Editing a nanobody against speedy protein 1-A-like

The starting design is a nanobody that sits against helices and loops of speedy protein 1-A-like from Hyperolius riggenbachi. All structures and binding outcomes here come from computation rather than measurement.

Target sequence: MRRAFHKLLDDRAIEIFLQHDGCKRVSDKYLLAMVLVYFSRAGLSIAEYNIRNFYAALFLANQMEEDIPFYYSIFLFADWYFSSEEDFKEATKTLFRRMRFRAWVSREECRHVMKRLSHRGLRRKRMDHHGLAHRDFRMTIEECTAMEPGSGYVCDQCSRSRPRSWCCIMQ

Starting nanobody: QVQLVESGGGLVQPGGRLRLSCAASGFRTNNYLVQWYRQSPGTERELVAAILESIGGTDYGDSVKGRFTISRDNAKTTVYLEMNSLKPEDTATYYCSAVKSGDQYWGRGTQVTVSS

Folding the sequences together gives this model.
């Protein structure tokens, strides 16, 4: 399972997605470890370690973990692999059913899985200033709103190469 | 602080109906997984139904599929379990559980008794 997951992370399309999420807002190591847990719980075969299931599992992980999930940024890349938003949501529901609705991953379990993962694409700690996840710290909705373009708050590490509003894209 | 309060249990005859409610408070958003479990004395808790509204996902245990329906009132953060065609084997304490992130929360339970 780990080898197949690492091979999936070597896919060029996934690599481009992970690079585009430069702040690791929707795809940090914690969330990617949850994707592997979901693949395992769903009983996915090696052939089912594919891009469609990657995005479906990542979307589900964001829904379960984040107070304000950024589904739009995931769907923007997933759109190439699904015929519609409805197809994407149906793939997510199918994965959820295959997991027997066991979408809960305890912090202990997730951290255990993270320690066993060593792929270069998994060296992804969420930047502290974008922390909306439960895991380390929280940004309030008001703080996230203040990060809109023209608000005076600027992420220096993000501002030069990608959309400034990844944290608050769907406000 | 997160709290879950179940209600709607009671005594009902076989073939009858009940509607259980789970009122949730203390969550920052409505984006969490809600599950109904049941437990009879001397048995393990059995997962009965689950809903994650944000993906439109619902699922049911095999023993209740087609008879029970889980739904959510988005305006009031209340989750319902509609129980139809009740059988004596449905007799149990029914528990609401909510899951967000790495945390799982439980209500105190509500008793359902199906008897003549």
């Amino acid at each position: 399972m780990r080898r197949a997951f690492h091979k999936l992370l070597d896919d060029r399309a996934i690599e481009i997605f992970l690079q585009h999420d430069g702040c690791k807002r929707v795809s940090d190591k914690y969330l990617l470890a949850m994707v592997l847990v979901y693949f395992s719980r769903a009983g996915l075969s090696i052939a089912e370690y594919n891009i469609r299931n990657f995005y479906a599992a990542l979307f589900l992980a964001n829904q379960m973990e984040e107070d304000i999930p950024f589904y739009y940024s995931i769907f923007l890349f997933a759109d190439w692999y699904f015929s519609s938003e409805e197809d994407f949501k149906e793939a997510t529901k199918t994965l959820f059913r295959r997991m027997r609705f066991r979408a809960w991953v305890s912090r202990e379990e997730c951290r255990h899985v993270m320690k066993r993962l060593s792929h270069r694409g998994l060296r992804r700690k969420r930047m502290d200033h974008h922390g909306l996840a439960h895991r380390d710290f929280r940004m309030t909705i008001e703080e996230c709103t203040a990060m809109e373009p023209g608000s005076g708050y600027v992420c220096d590490q993000c501002s030069r190469s990608r959309p400034r509003s990844w944290c608050c894209i769907m406000q | 602080q997160v709290q879950l309060v179940e209600s709607g249990g009671g005594l009902v005859q076989p073939g009858g109906r009940l509607r259980l409610s789970c009122a949730a408070s203390g969550f920052r958003t409505n984006n969490y997984l809600v599950q109904w479990y049941r437990q009879s004395p001397g048995t393990e808790r059995e997962l009965v139904a689950a809903i994650l509204e944000s993906i439109g996902g619902t699922d049911y245990g095999d023993s209740v599929k087609g008879r029970f329906t889980i739904s959510r009132d988005n305006a009031k953060t209340t989750v319902y379990l509609e129980m139809n065609s009740l059988k004596p084997e449905d007799t149990a304490t029914y528990y609401c559980s909510a899951v967000k992130s790495g945390d799982q929360y439980w209500g105190r339970g509500t008793q359902v008794t199906v008897s003549s």

Numbering runs sequentially along each chain, without an antibody scheme. In the binding loop CDR1, R28 forms a salt bridge with target D67, and L33 rests on target M64 and F96. In CDR2, I55 lies against target F59, T92, K93 and F96. In CDR3, S101 shares a backbone hydrogen bond with target M64, and D103 pairs with target R107. Each candidate is made from the best design so far, called the parent, and compared with it.

Problem: What does L52V do in CDR2?

Solution: Computed binding goes down sharply. L52 only grazes target L60, M64 and F96, yet with valine the model finds no reliable placement. The shorter, branched side chain may suit this hydrophobic patch poorly.

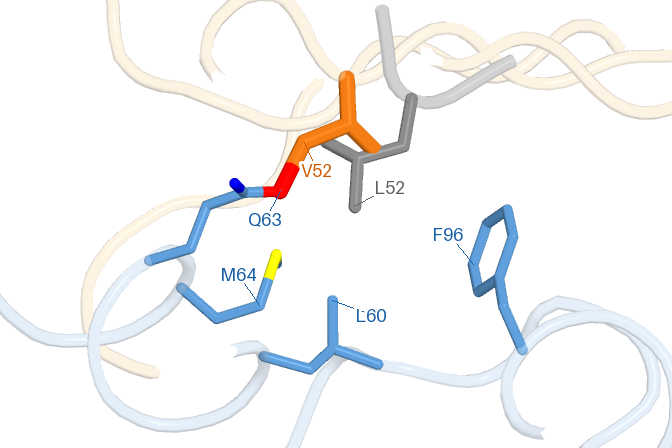
L52V, with the old side chain gray, the new one orange, and target L60, Q63, M64 and F96 blue. The close-ups each come from a single predicted structure, whose polar contacts are dashed; some don't hold up in repeat predictions, and the text doesn't count them.

Problem: How does D59Y in CDR2 fare with S101H in CDR3?

Solution: Predicted affinity decreases greatly. In the parent, D59 touches target F101, and S101 hydrogen-bonds to target M64, E65 and W104. Rings may fit badly here, but the candidate's pose is uncertain and neither edit is isolated.

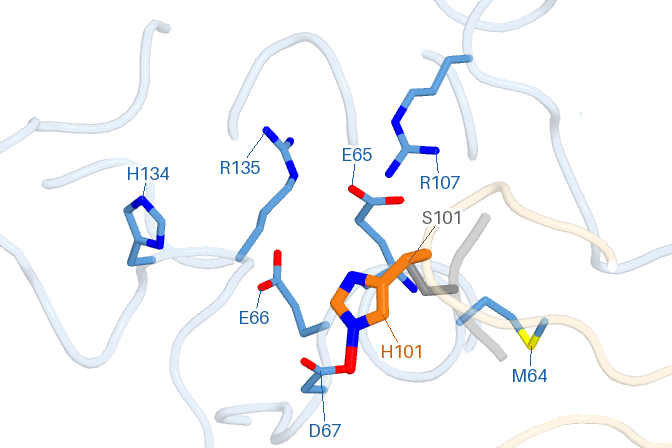
S101H near target M64, E65, D67 and H134.

Problem: What follows from one edit per loop, R28H, G57E and G102Y?

Solution: The candidate is less likely to bind, by the model, and has no dependable pose. It gives up the arginine paired with target D67 and enlarges two glycines, one near target K93 and F96, the other bonded through its backbone to target W104.

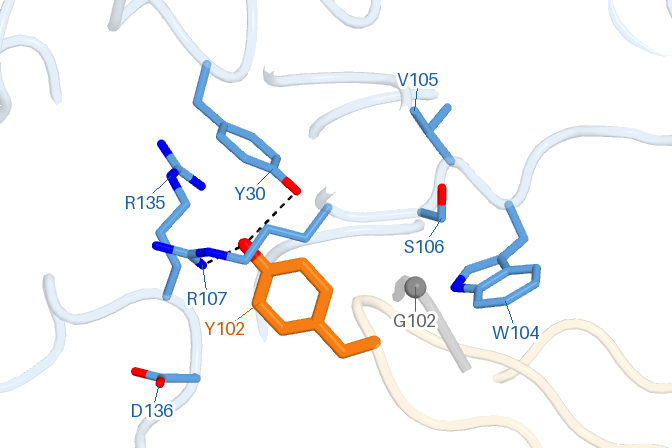
G102Y near target W104, V105 and R107.

Problem: Suppose CDR2 takes L52G, G56E and D59L. What happens?

Solution: Computed binding goes down, and the placement is unclear. Glycine removes the leucine beside target M64, glutamate adds charge near target K93, and leucine replaces the aspartate on target F101. Any of these could contribute.

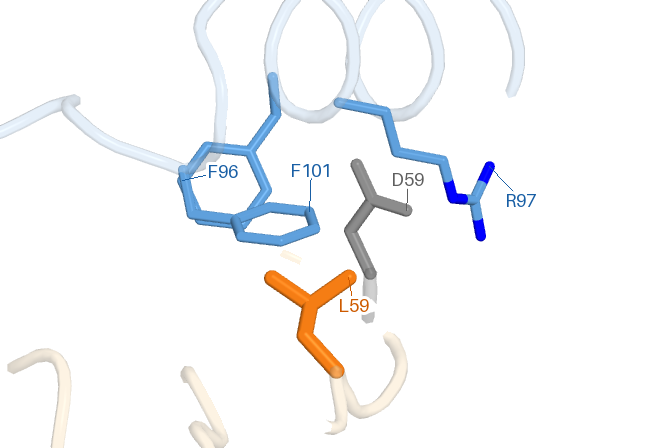
D59L beside target F96, R97 and F101.

Problem: Does Q104D in CDR3 change the prediction?

Solution: Predicted affinity stays about level, so the parent remains. Q104 leans on target W104, whereas the shorter aspartate has no lasting partner. Binder N31 trades a hydrogen bond to target Q63 for one to the E66 backbone, and binder V99 and G102 also lose contacts.

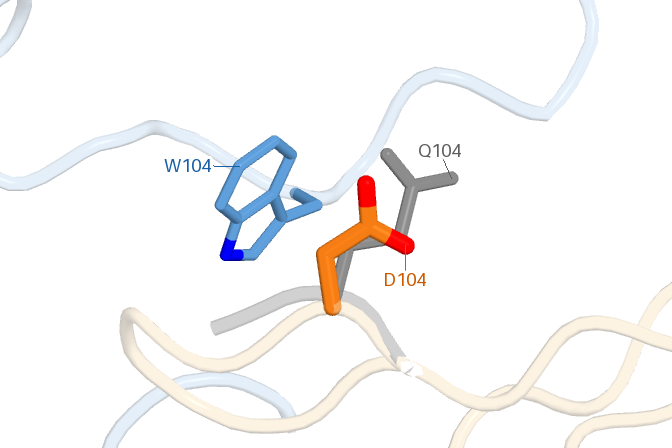
Q104D beside target W104.

Problem: What about S54N, I55L and G56L in CDR2, with S101N in CDR3?

Solution: Predicted affinity decreases. Position 54 loses its hydrogen bond to target Q63, and L55 leaves the patch that isoleucine covers, although L56 reaches target F59 and K89. N101 keeps the backbone bond to target M64 but exchanges E65 and W104 for D67. Lost packing at 55 is one plausible cost.

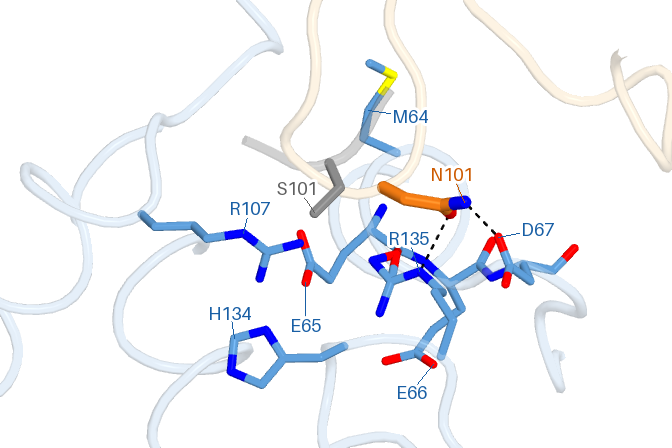
S101N near target M64, E65 and D67.

Problem: Which way do S54R and T58N in CDR2 move the design?

Solution: Computed binding goes down, with no trustworthy pose. In the parent, S54 hydrogen-bonds to target Q63, while T58 just brushes target R97. Arginine may be too large for the serine's place.

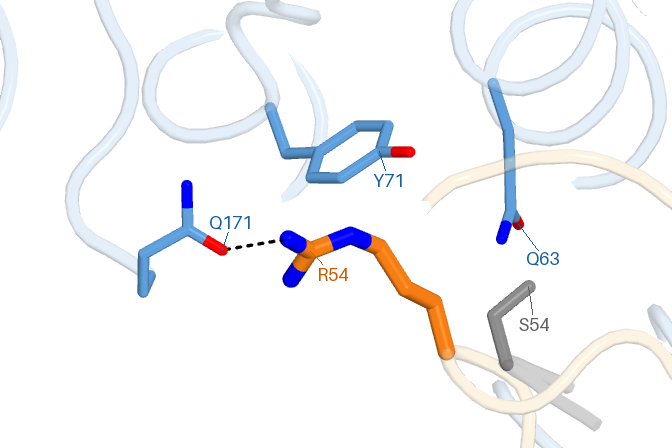
S54R with target Q63, Y71 and Q171.

Problem: How do G57A and T58S in the same loop compare?

Solution: Computed binding is essentially unchanged, and neither edit is kept. Alanine's methyl group settles against target K93 and F96, but binder I55 loses touch with F96, perhaps cancelling the gain. S58, like threonine, only skims target R97.

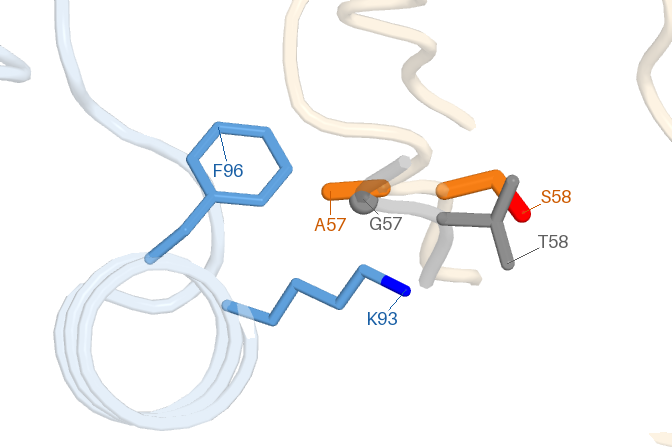
G57A and T58S with target K93 and F96.

Problem: What comes of T29I, G56L, G57A and D103L, spread across the loops?

Solution: By the model, this candidate is less likely to bind, and its position is unresolved. T29 originally touches target D67, and both glycines lie near target K93. Leucine cannot reproduce D103's salt bridge with target R107, though that need not be the cause.

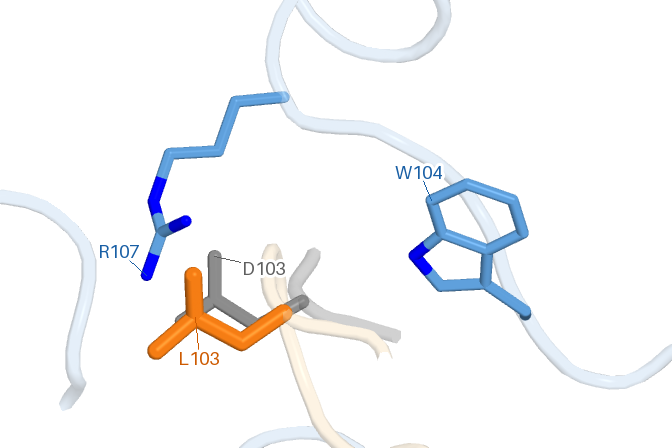
D103L near target W104 and R107, with the candidate laid onto the parent's pose.

Problem: What is the effect of R28T in CDR1, T58R in CDR2, and V99Q and S101K in CDR3?

Solution: Predicted affinity increases, and this becomes the parent. K101 keeps the backbone bonds to target M64 and W104 and adds a salt bridge to D67, formerly the partner of binder R28. Q99 stays on target W104 but leaves M64, while T28 and R58 make no stable contact. A long, positive side chain plausibly suits the acidic stretch at target E65 to D67, though no edit can be credited alone.

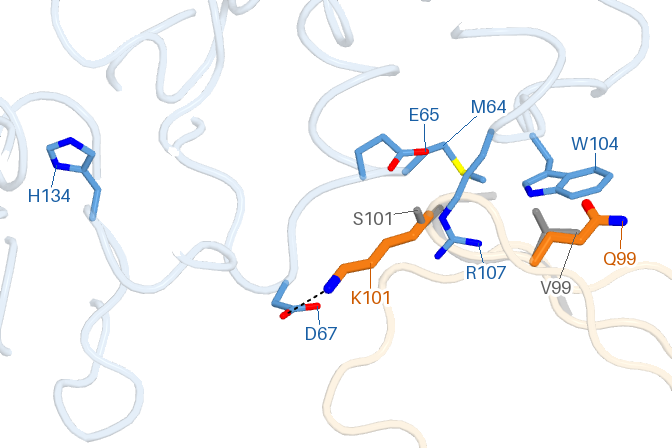
S101K and V99Q with target M64, E65, D67 and W104.

Problem: How does this parent respond to S54G in CDR2 with G102P, D103N and Q104N in CDR3?

Solution: Computed binding goes down. Glycine drops the hydrogen bond to target Q63, and binder positions 102 to 104 release target W104 and R107. K101 shifts from target M64 and D67 to bonds with Y30 and E65. Proline may distort the loop.

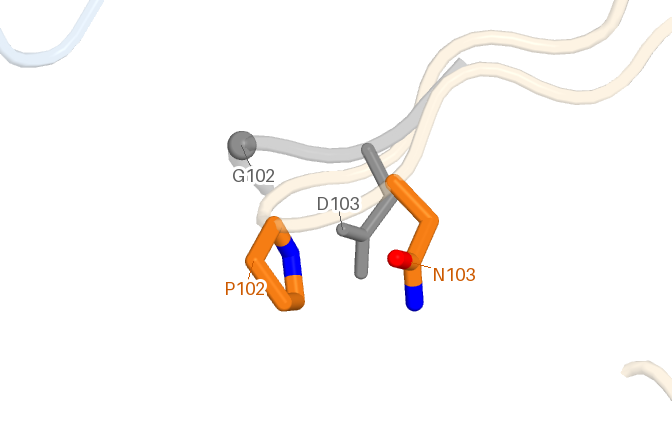
G102P and D103N, with the parent laid onto the new pose and no target residue close enough to draw.

Problem: What does K101R alone do in CDR3?

Solution: Predicted affinity holds roughly steady, and lysine stays. Arginine preserves the backbone bonds and the salt bridge with target D67, but also lies near the like charges of target R107 and R138.

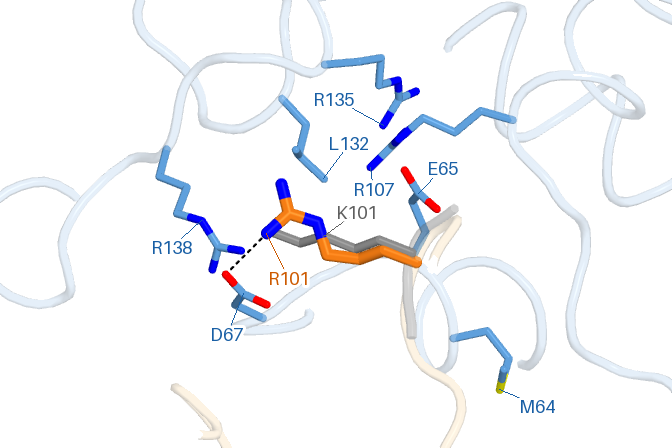
K101R among target M64, D67, R107 and R138.

Problem: And Q104S, further along CDR3?

Solution: The candidate is more likely to bind, by the model, and is carried forward. Serine touches target W104 as glutamine does, while binder D103 loses its bridge to target R107 and binder N31 its bond to the target Q63 backbone. These contacts do not explain the gain.

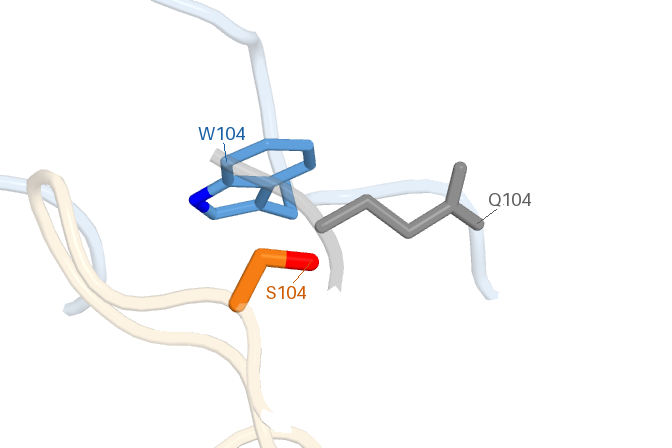
Q104S beside target W104.

Problem: What happens with V34M in CDR1 plus L52F and G57A in CDR2?

Solution: Computed binding goes up, and all three are kept. L52 rests on target M64 and F96, whereas F52 spans L60, Q63 and M64. A57 meets target K93 and F96, and I55 gains target L60 and Q63, though S54 loses its hydrogen bond. M34 makes no persistent contact. The ring may fill this largely hydrophobic surface better, but it is not tested alone.

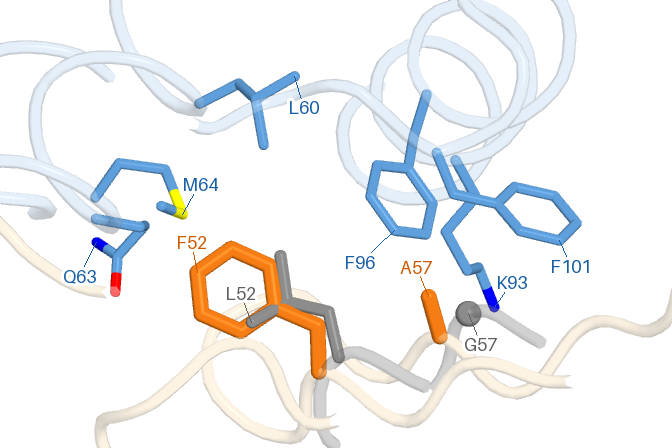
L52F and G57A with target L60, Q63, M64, K93 and F96.

Problem: Where do D59G in CDR2 and S104F in CDR3 lead?

Solution: Predicted affinity increases, giving a new parent. Glycine gives up the salt bridge D59 now makes with target R97, and most of its contact with F101. Target K93 gains a backbone hydrogen bond from binder G56 and loses contact with A57. F104 stays on target W104. Aromatic packing or a freer CDR2 could be responsible.

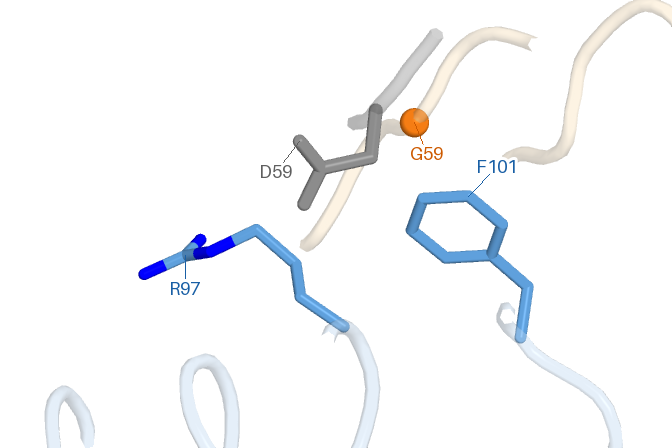
D59G beside target R97 and F101.

Problem: What results from L33I in CDR1 with F52Y in CDR2?

Solution: Computed binding goes down, so the parent stands. I33 retains target M64 and F96 and adds A103. Y52 hydrogen-bonds to the backbone of target Q63 and M64, but binder positions 52 and 54 stop packing against Q63. Burying a hydroxyl may cost more than its bonds return, or isoleucine may fit less well.

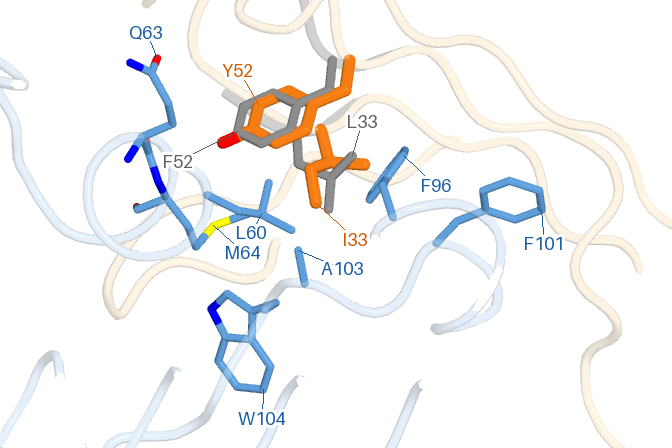
F52Y and L33I with target L60, Q63, M64, F96 and A103.

The best design overall carries R28T, V34M, L52F, G57A, T58R, D59G, V99Q, S101K and Q104F. Its predicted affinity is far above the start's, and its interface is modelled with confidence.

Best design: QVQLVESGGGLVQPGGRLRLSCAASGFTTNNYLMQWYRQSPGTERELVAAIFESIGARGYGDSVKGRFTISRDNAKTTVYLEMNSLKPEDTATYYCSAQKKGDFYWGRGTQVTVSS

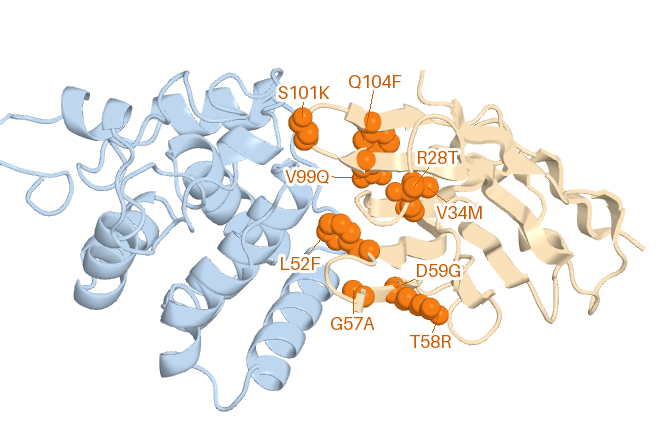
The whole complex, with the target pale blue, the binder pale orange, and side chains that differ from the start as orange spheres.

The predictions favor hydrophobic cover for target F59, L60, M64 and F96, supplied by binder L33, F52, I55 and a small A57, while binder Q35, L47 and A50 hold target F101. In CDR3 they favor lysine or arginine at 101, pairing with target D67 and keeping the backbone bond to M64, beside binder K100, which bonds to the target backbone at Q63 and E66. Target W104 is met by binder Q99, the D103 backbone, and serine or phenylalanine at 104.

The clearest edit to avoid, by the model, is valine at binder position 52. Glycine or tyrosine there, replacements for S54, bulky residues at 56 or 59, and proline or tyrosine at 102 also fare poorly, though only combinations test them. Extra hydrogen bonds and salt bridges do not reliably raise predicted affinity at this site.